# Mutating a nanobody against tetratricopeptide repeat protein 32

The target was tetratricopeptide repeat protein 32 from Neognathae.

Target sequence: MQREAAAGGTTELLAAAHAQFAARQFAEAEELYSRFIAGSAGTDRDLATALNNRGQIKYLRVDFDAAMEDYTAAIQSQPAFEVPYYNRGLVLYRYGVWRLSLMGLQLGTG

Starting nanobody, numbered sequentially along the chain: EVQLVESGGGVVQPGGSLRLSCVASRIIFGLYIMAWYRQTPGNQRDWLATIDSRGTTMYADSVKGRFTVSRDNAKNTVYLQMNSLRPEDTALYYCRDKVRDYWGQGTLVTVSS

All structures and binding changes described here were computed, and none was checked by experiment.

## 1. p.Arg54His and p.Val99Asn

The first design changed two nanobody residues that rested on a target helix: Arg54 in CDR2, against Ala66 and Glu69, and Val99 in CDR3, against Ala73, Gln76 and Ser77. The pair was predicted to destabilize the complex.

No reliable binding pose emerged. Histidine may have been a poorer neighbour for acidic Glu69, or asparagine too polar for the surface around Ala73.

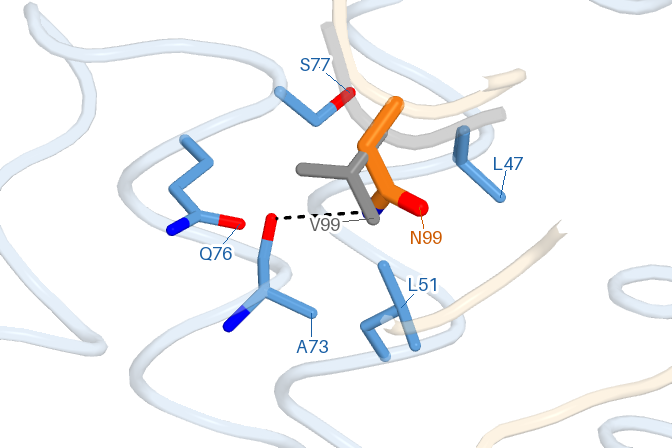
The p.Val99Asn site near target Ala73, Gln76 and Ser77, with the old side chain in gray, the new one in orange and target residues in blue. Dashes in these pictures mark polar contacts in a single prediction; some don't hold up in repeat predictions, and the text doesn't count them.

## 2. p.Lys98Ile and p.Asp101Ser

In the starting nanobody's CDR3, Lys98 hydrogen-bonded to the target backbone at Ile37, Ala38 and Ser40, while Asp101 sat near the like-charged target Asp44. With both replaced, predicted affinity decreased.

The nanobody could not be placed with confidence. Isoleucine's side chain cannot donate hydrogen bonds, a loss that may have outweighed any relief from charge repulsion.

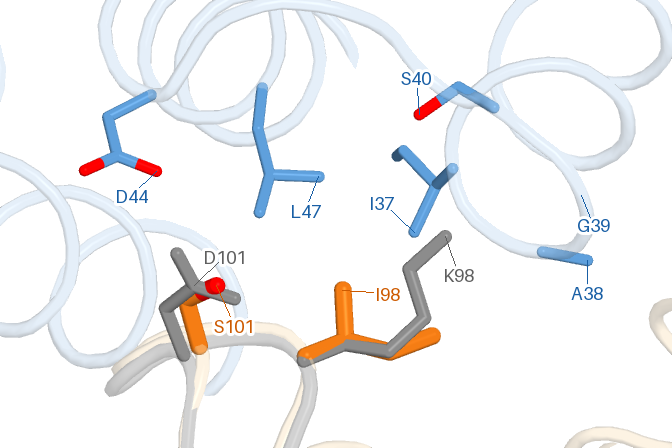
Mutations p.Lys98Ile and p.Asp101Ser, overlaid on the earlier pose, with target Ile37, Ala38, Ser40 and Asp44.

## 3. p.Ile33Ser and p.Met58Trp

Ile33 in CDR1 touched target Leu51, and Met58 in CDR2 lay along the target's helical Ser34, Arg35 and Ala38. The modelled interaction got weaker when the first shrank and the second grew.

The new contacts were uncertain. Serine probably gave up a hydrophobic contact, and tryptophan may have been too bulky, but the effects could not be separated.

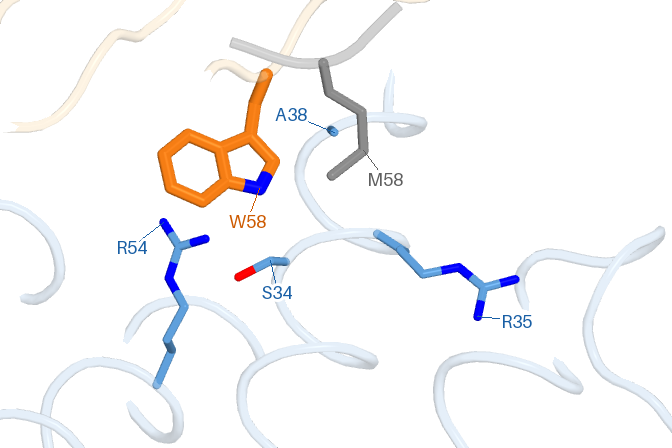
The p.Met58Trp site with target Ser34, Arg35 and Ala38.

## 4. p.Asp52Trp and p.Lys98His

Asp52 in CDR2 only grazed the target's Arg54, whereas nanobody Lys98 bonded to the target backbone where a helix gives way to a loop. These mutations were predicted to diminish binding.

There was no dependable pose to inspect. Histidine is shorter than lysine and usually neutral, so it plausibly failed to keep those backbone bonds.

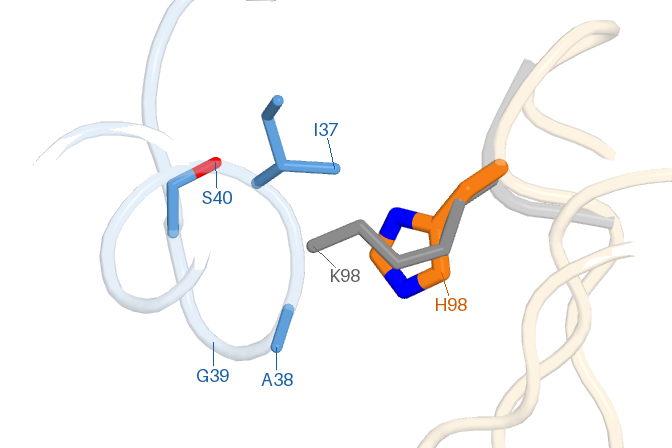
Mutation p.Lys98His, overlaid on the earlier pose, beside target Ile37, Ala38, Gly39 and Ser40.

## 5. p.Arg54Gln and p.Asp101Phe

This design removed two nanobody charges: Arg54, against target Ala66 and Glu69, and Asp101, near target Asp44. Predicted affinity decreased relative to the start.

The binding geometry was unresolved. Losing a positive charge beside an acidic patch could have contributed, as could adding a large aromatic ring at position 101.

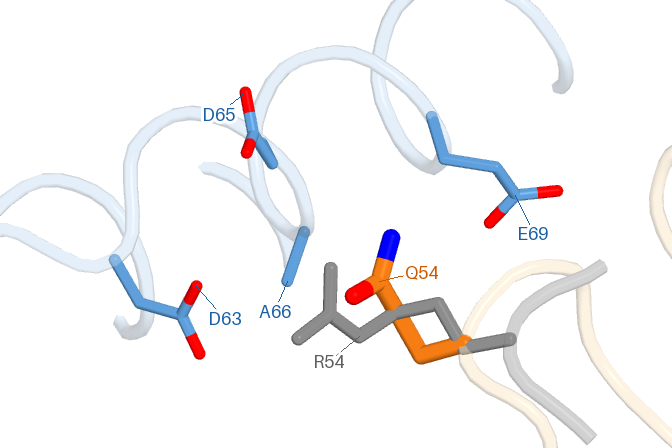
The p.Arg54Gln site with target Asp63, Asp65, Ala66 and Glu69.

## 6. p.Tyr32Trp and p.Val99Asp

Tyr32 in CDR1 covered target Thr72, Ala73 and Gln76, sharing the last two with nanobody Val99. Changing both was predicted to destabilize the complex.

No convincing pose was found. Aspartate is costly to bury against an alanine, and tryptophan may have crowded the same stretch of helix.

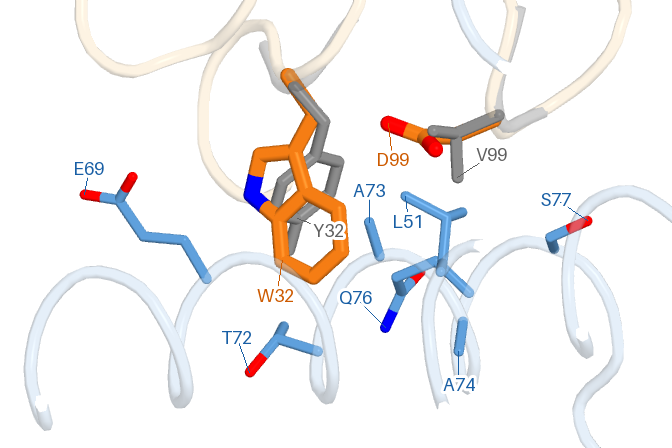
Mutations p.Tyr32Trp and p.Val99Asp, overlaid on the earlier pose, with target Thr72, Ala73, Gln76 and Ser77.

## 7. p.Phe29Tyr and p.Arg54Lys

Both mutations were conservative. Phe29 in CDR1 brushed target Gln76, and nanobody Arg54 leaned on target Ala66 and Glu69. The modelled interaction got weaker.

The pose was too uncertain to show why. Lysine kept the positive charge, so arginine's reach and shape may have mattered, unless the added hydroxyl at position 29 was responsible.

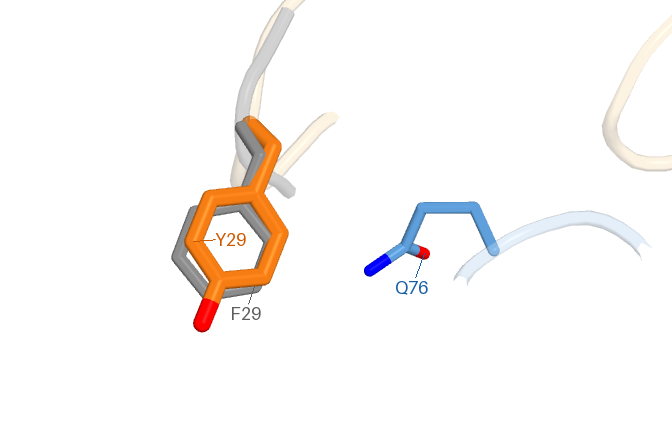
Mutation p.Phe29Tyr, overlaid on the earlier pose, near target Gln76.

## 8. p.Thr50Tyr and p.Arg54Ile

Thr50 in CDR2 nestled against target Ala38 and hydrogen-bonded to its backbone. Mutating it together with nanobody Arg54, the neighbour of target Ala66 and Glu69, was predicted to diminish binding.

No trustworthy contacts could be assigned. Tyrosine may not have fitted in threonine's space, and isoleucine offered no charge to complement Glu69.

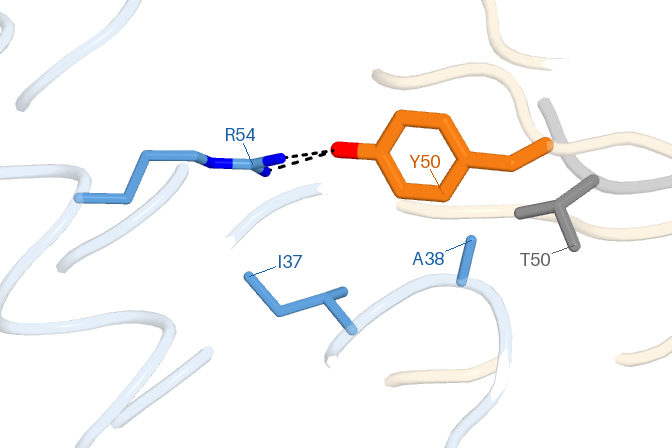
The p.Thr50Tyr site with target Ile37, Ala38 and Arg54.

## 9. p.Phe29Leu and p.Asp52Val

Nanobody Phe29 and Asp52 made only glancing contact with target Gln76 and Arg54, respectively. Predicted affinity decreased with aliphatic side chains in their place.

The resulting pose was unreliable, and the faint original contacts did not explain the loss.

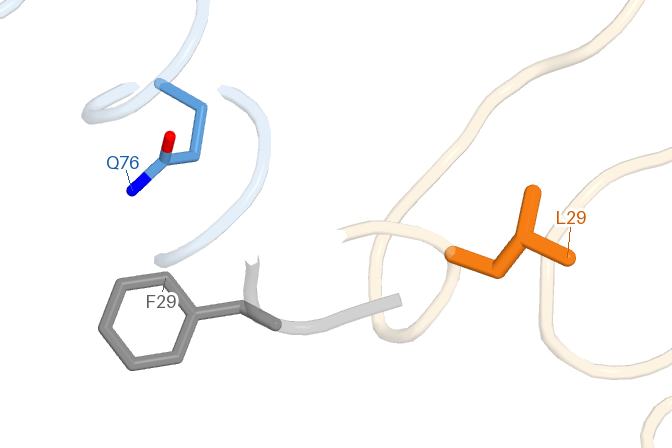
Mutation p.Phe29Leu, overlaid on the earlier pose, near target Gln76.

## 10. p.Phe29Leu and p.Thr50Ser

Here the same mutation of nanobody Phe29, at the edge of target Gln76, accompanied a trimming of Thr50, which held target Ala38. The combination was predicted to destabilize the complex, leaving the starting nanobody as the best design so far.

Its placement on the target was uncertain. Serine keeps threonine's hydroxyl but lacks its methyl group, which may have helped packing. The leucine could equally have been the cause.

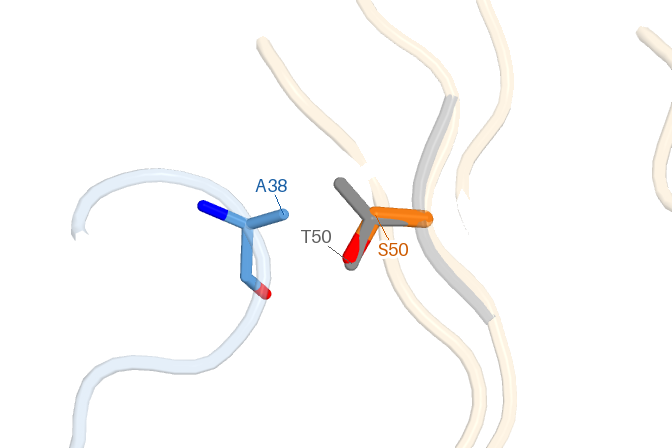
Mutation p.Thr50Ser, overlaid on the earlier pose, beside target Ala38.

## 11. p.Gly30Arg and p.Met58Phe

Gly30 in CDR1 had no consistent partner, while nanobody Met58 touched target Ser34, Arg35 and Ala38. The modelled interaction got stronger, and both mutations were carried forward.

Arg30 formed a salt bridge with target Glu69. Phe58 lay against Ser34 and Ala38 but no longer against Arg35. The new charge pair was a plausible source of the gain, although a flat, nonpolar ring may also have suited those small helix residues.

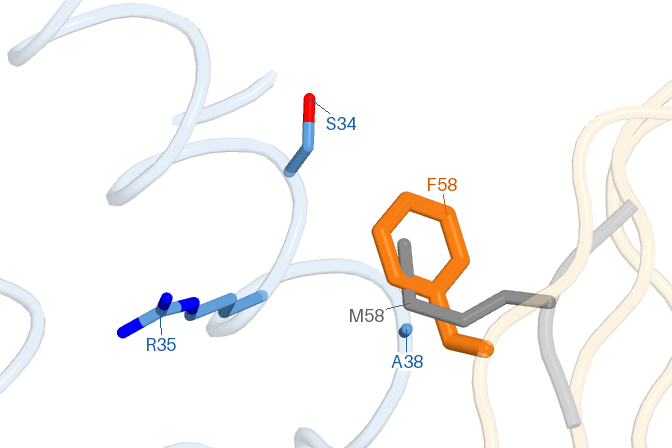
The p.Met58Phe site with target Ser34, Arg35 and Ala38.

## 12. p.Tyr32Leu and p.Val99Pro

Nanobody Tyr32 rested on target Thr72, Ala73 and Gln76, and Val99 on Ala73, Gln76 and Ser77. Replacing them was predicted to boost binding over design 11, making this the best design so far.

The nanobody shifted on the target. Leu32 contacted Glu69, Thr72 and Ala73, while Pro99 met Ala73 and Gln76 and made a backbone-to-backbone hydrogen bond with Ser77. Nanobody Phe29 also gained contact with target Thr72, and Arg100 with target Gln76.

Compact nonpolar side chains probably let both loops settle against this helix, and proline may have stiffened CDR3 in a useful shape. Neither mutation was tested alone.

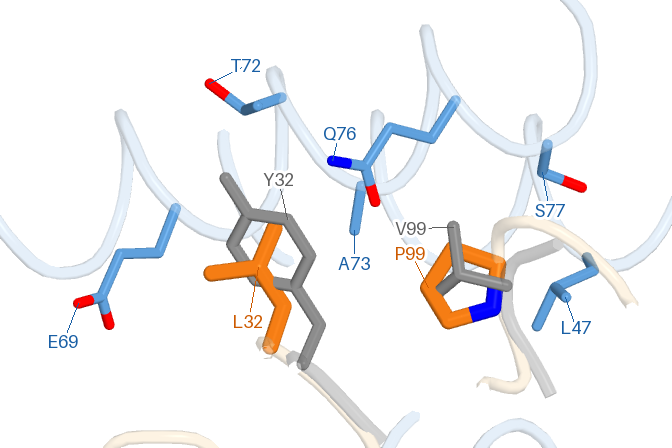
Mutations p.Tyr32Leu and p.Val99Pro with target Glu69, Thr72, Ala73, Gln76 and Ser77.

## 13. p.Thr56Asp and p.Pro99Leu

Thr56 in CDR2 had no lasting target contact, whereas nanobody Pro99 engaged target Ala73, Gln76 and the Ser77 backbone. Predicted affinity decreased sharply compared with design 12.

Asp56 found no steady partner either, and Leu99 kept only Ala73. Nanobody Phe29 lost target Thr72, and Leu32 lost Glu69 and Thr72, although Lys98 gained a bond to the target's Ser40 backbone. The spread of losses suggested that proline had helped seat CDR1 too, though the added negative charge could have contributed.

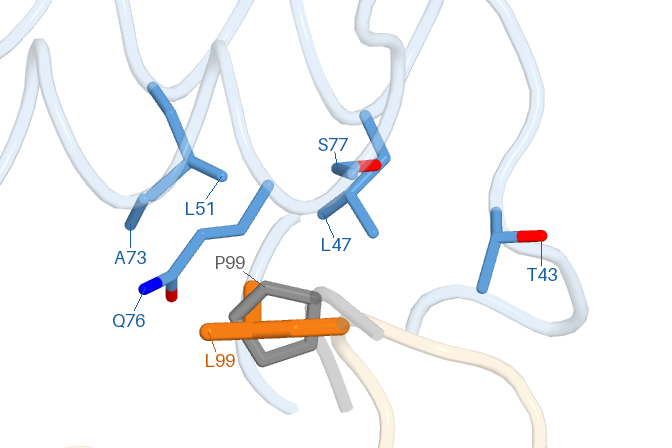
The p.Pro99Leu site with target Leu47, Leu51, Ala73, Gln76 and Ser77.

## 14. p.Leu32Arg and p.Arg100Lys

In design 12, nanobody Leu32 sat against target Glu69, Thr72 and Ala73, and Arg100 in CDR3 against Gln76. These mutations were predicted to destabilize the complex severely.

No credible pose remained. Despite the nearby glutamate, arginine may have been too long and polar for leucine's place, and lysine may not have reproduced the Gln76 contact.

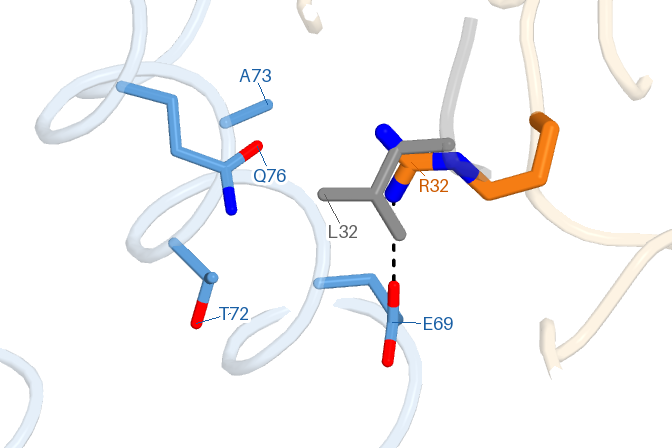
The p.Leu32Arg site with target Glu69, Thr72, Ala73 and Gln76.

## 15. p.Phe29Gly and p.Ser53Ile

Nanobody Phe29 touched target Thr72, and Ser53 in CDR2 hydrogen-bonded to target Glu69. Together, the mutations were predicted to stabilize the complex, and this replaced design 12 as the best design so far.

Gly29 made no steady contact, and Ile53 rested against Glu69. Nanobody Arg54 switched its salt bridge from target Asp63 to Glu69. Isoleucine may have covered the glutamate's nonpolar stem while the arginines satisfied its charge, making up for the lost hydrogen bond. The contacts did not reveal whether glycine helped or was merely tolerated.

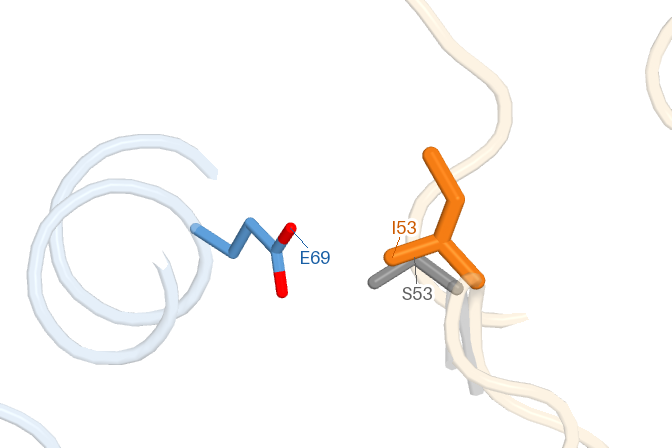
The p.Ser53Ile site beside target Glu69.

## 16. p.Arg30Gly and p.Pro99Leu

Nanobody Arg30 formed a salt bridge with target Glu69, while Pro99 touched Ala73 and Gln76 and bonded to the Ser77 backbone. With both changed, the modelled interaction got much weaker than in design 15.

Gly30 only skimmed Gln76. Leu99 touched Ala73, Gln76 and Ser77 but lacked the backbone bond. Nanobody Leu32 also lost Glu69, and Lys98 lost its bonds to target Ile37 and Ala38. The missing salt bridge probably mattered, and the parallel with design 13 suggested that leucine could not preserve the loop shape set by proline.

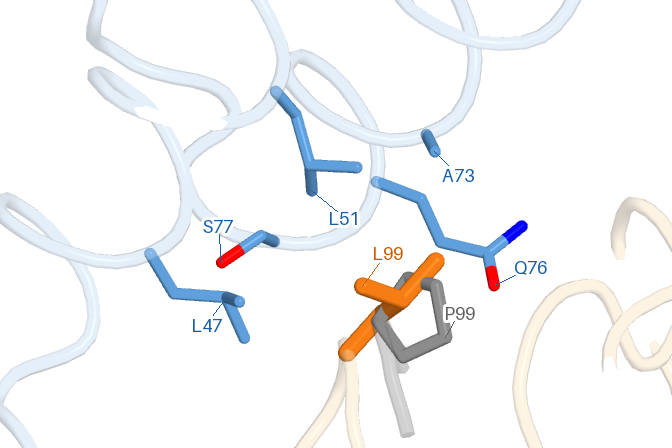
Mutation p.Pro99Leu among target Leu47, Leu51, Ala73, Gln76 and Ser77.

## 17. p.Pro99Glu and p.Arg100Lys

The CDR3 neighbours Pro99 and Arg100 both contacted target Gln76, with proline also engaging Ala73 and Ser77. Exchanging them was predicted to diminish binding greatly.

The complex had no well-defined arrangement. Glutamate would have removed proline's rigidity and brought a charge to an uncharged patch, though the lysine may have shared responsibility.

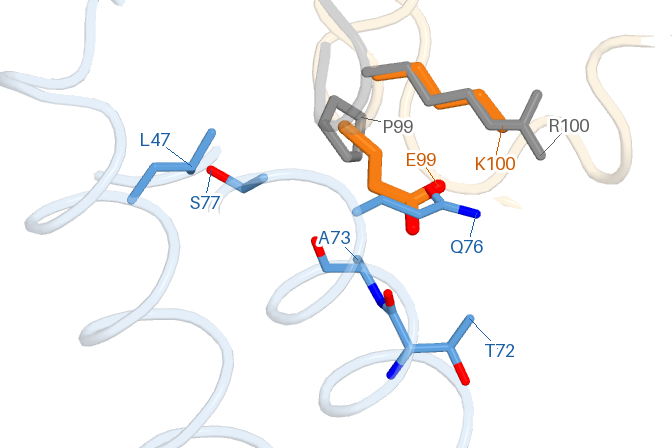
Mutations p.Pro99Glu and p.Arg100Lys, overlaid on the earlier pose, with target Ala73, Gln76 and Ser77.

## 18. p.Thr50Glu and p.Phe58Asn

Nanobody Thr50 touched target Ala38 and bonded to its backbone, and Phe58 covered Ser34 and Ala38. Predicted affinity decreased steeply against design 15.

The nanobody adopted a different pose, in which neither new residue held a steady target contact. A longer, charged side chain and a small polar one probably could not recreate the close fit around Ala38.

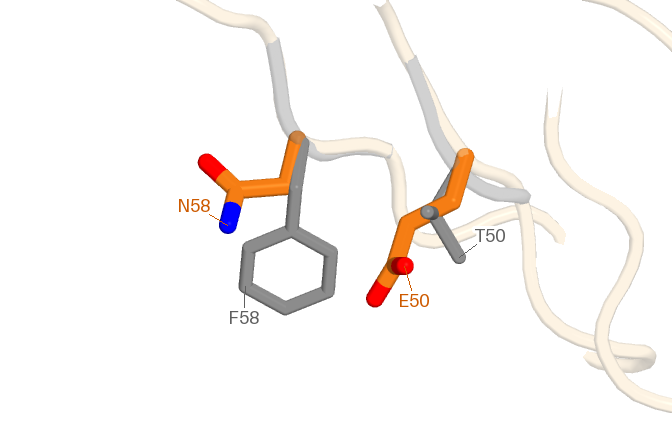
Mutations p.Thr50Glu and p.Phe58Asn, with the old nanobody overlaid on the new pose and no target residue near enough to draw.

## The best design overall

Design 15 finished best, with a confidently modelled interface and predicted binding far stronger than at the start. It carried p.Phe29Gly, p.Gly30Arg, p.Tyr32Leu, p.Ser53Ile, p.Met58Phe and p.Val99Pro.

Final sequence: EVQLVESGGGVVQPGGSLRLSCVASRIIGRLLIMAWYRQTPGNQRDWLATIDIRGTTFYADSVKGRFTVSRDNAKNTVYLQMNSLRPEDTALYYCRDKPRDYWGQGTLVTVSS

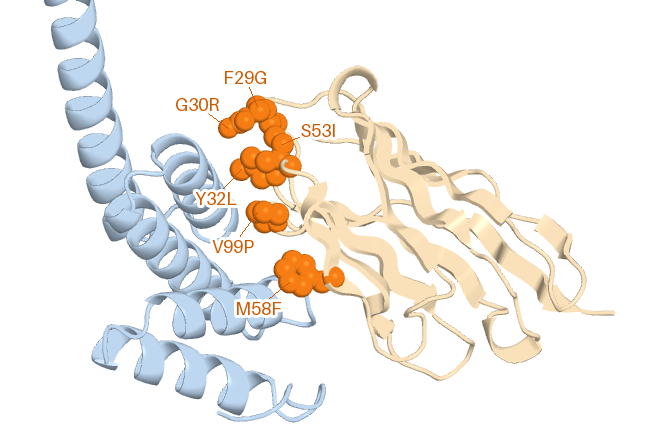
The whole final complex, with the target in pale blue, the nanobody in pale orange and side chains that differ from the start as orange spheres.

## What this target wants from a binder

Because mutations came in pairs, preferences at single positions remained inferences. Around target Glu69, the predictions favored positive charge alongside nonpolar packing: nanobody Arg30 and Arg54 supplied salt bridges, with Leu32 and Ile53 against the same glutamate. Further along that helix, at Ala73, Gln76 and Ser77, they favored a compact, rigid proline at nanobody position 99, with Arg100 beside it.

Around target Ala38, the predictions favored close packing and hydrogen bonds to the backbone. The nanobody's framework Trp47 and small Thr50 provided both, Phe58 added an aromatic face, and the long Lys98 reached the backbone of Ile37, Ala38 and Gly39.

The predictions disfavored designs that replaced nanobody Thr50, Arg54 or Lys98, put tryptophan or arginine at 32, put tryptophan or asparagine at 58, or placed leucine, asparagine or an acidic residue at 99.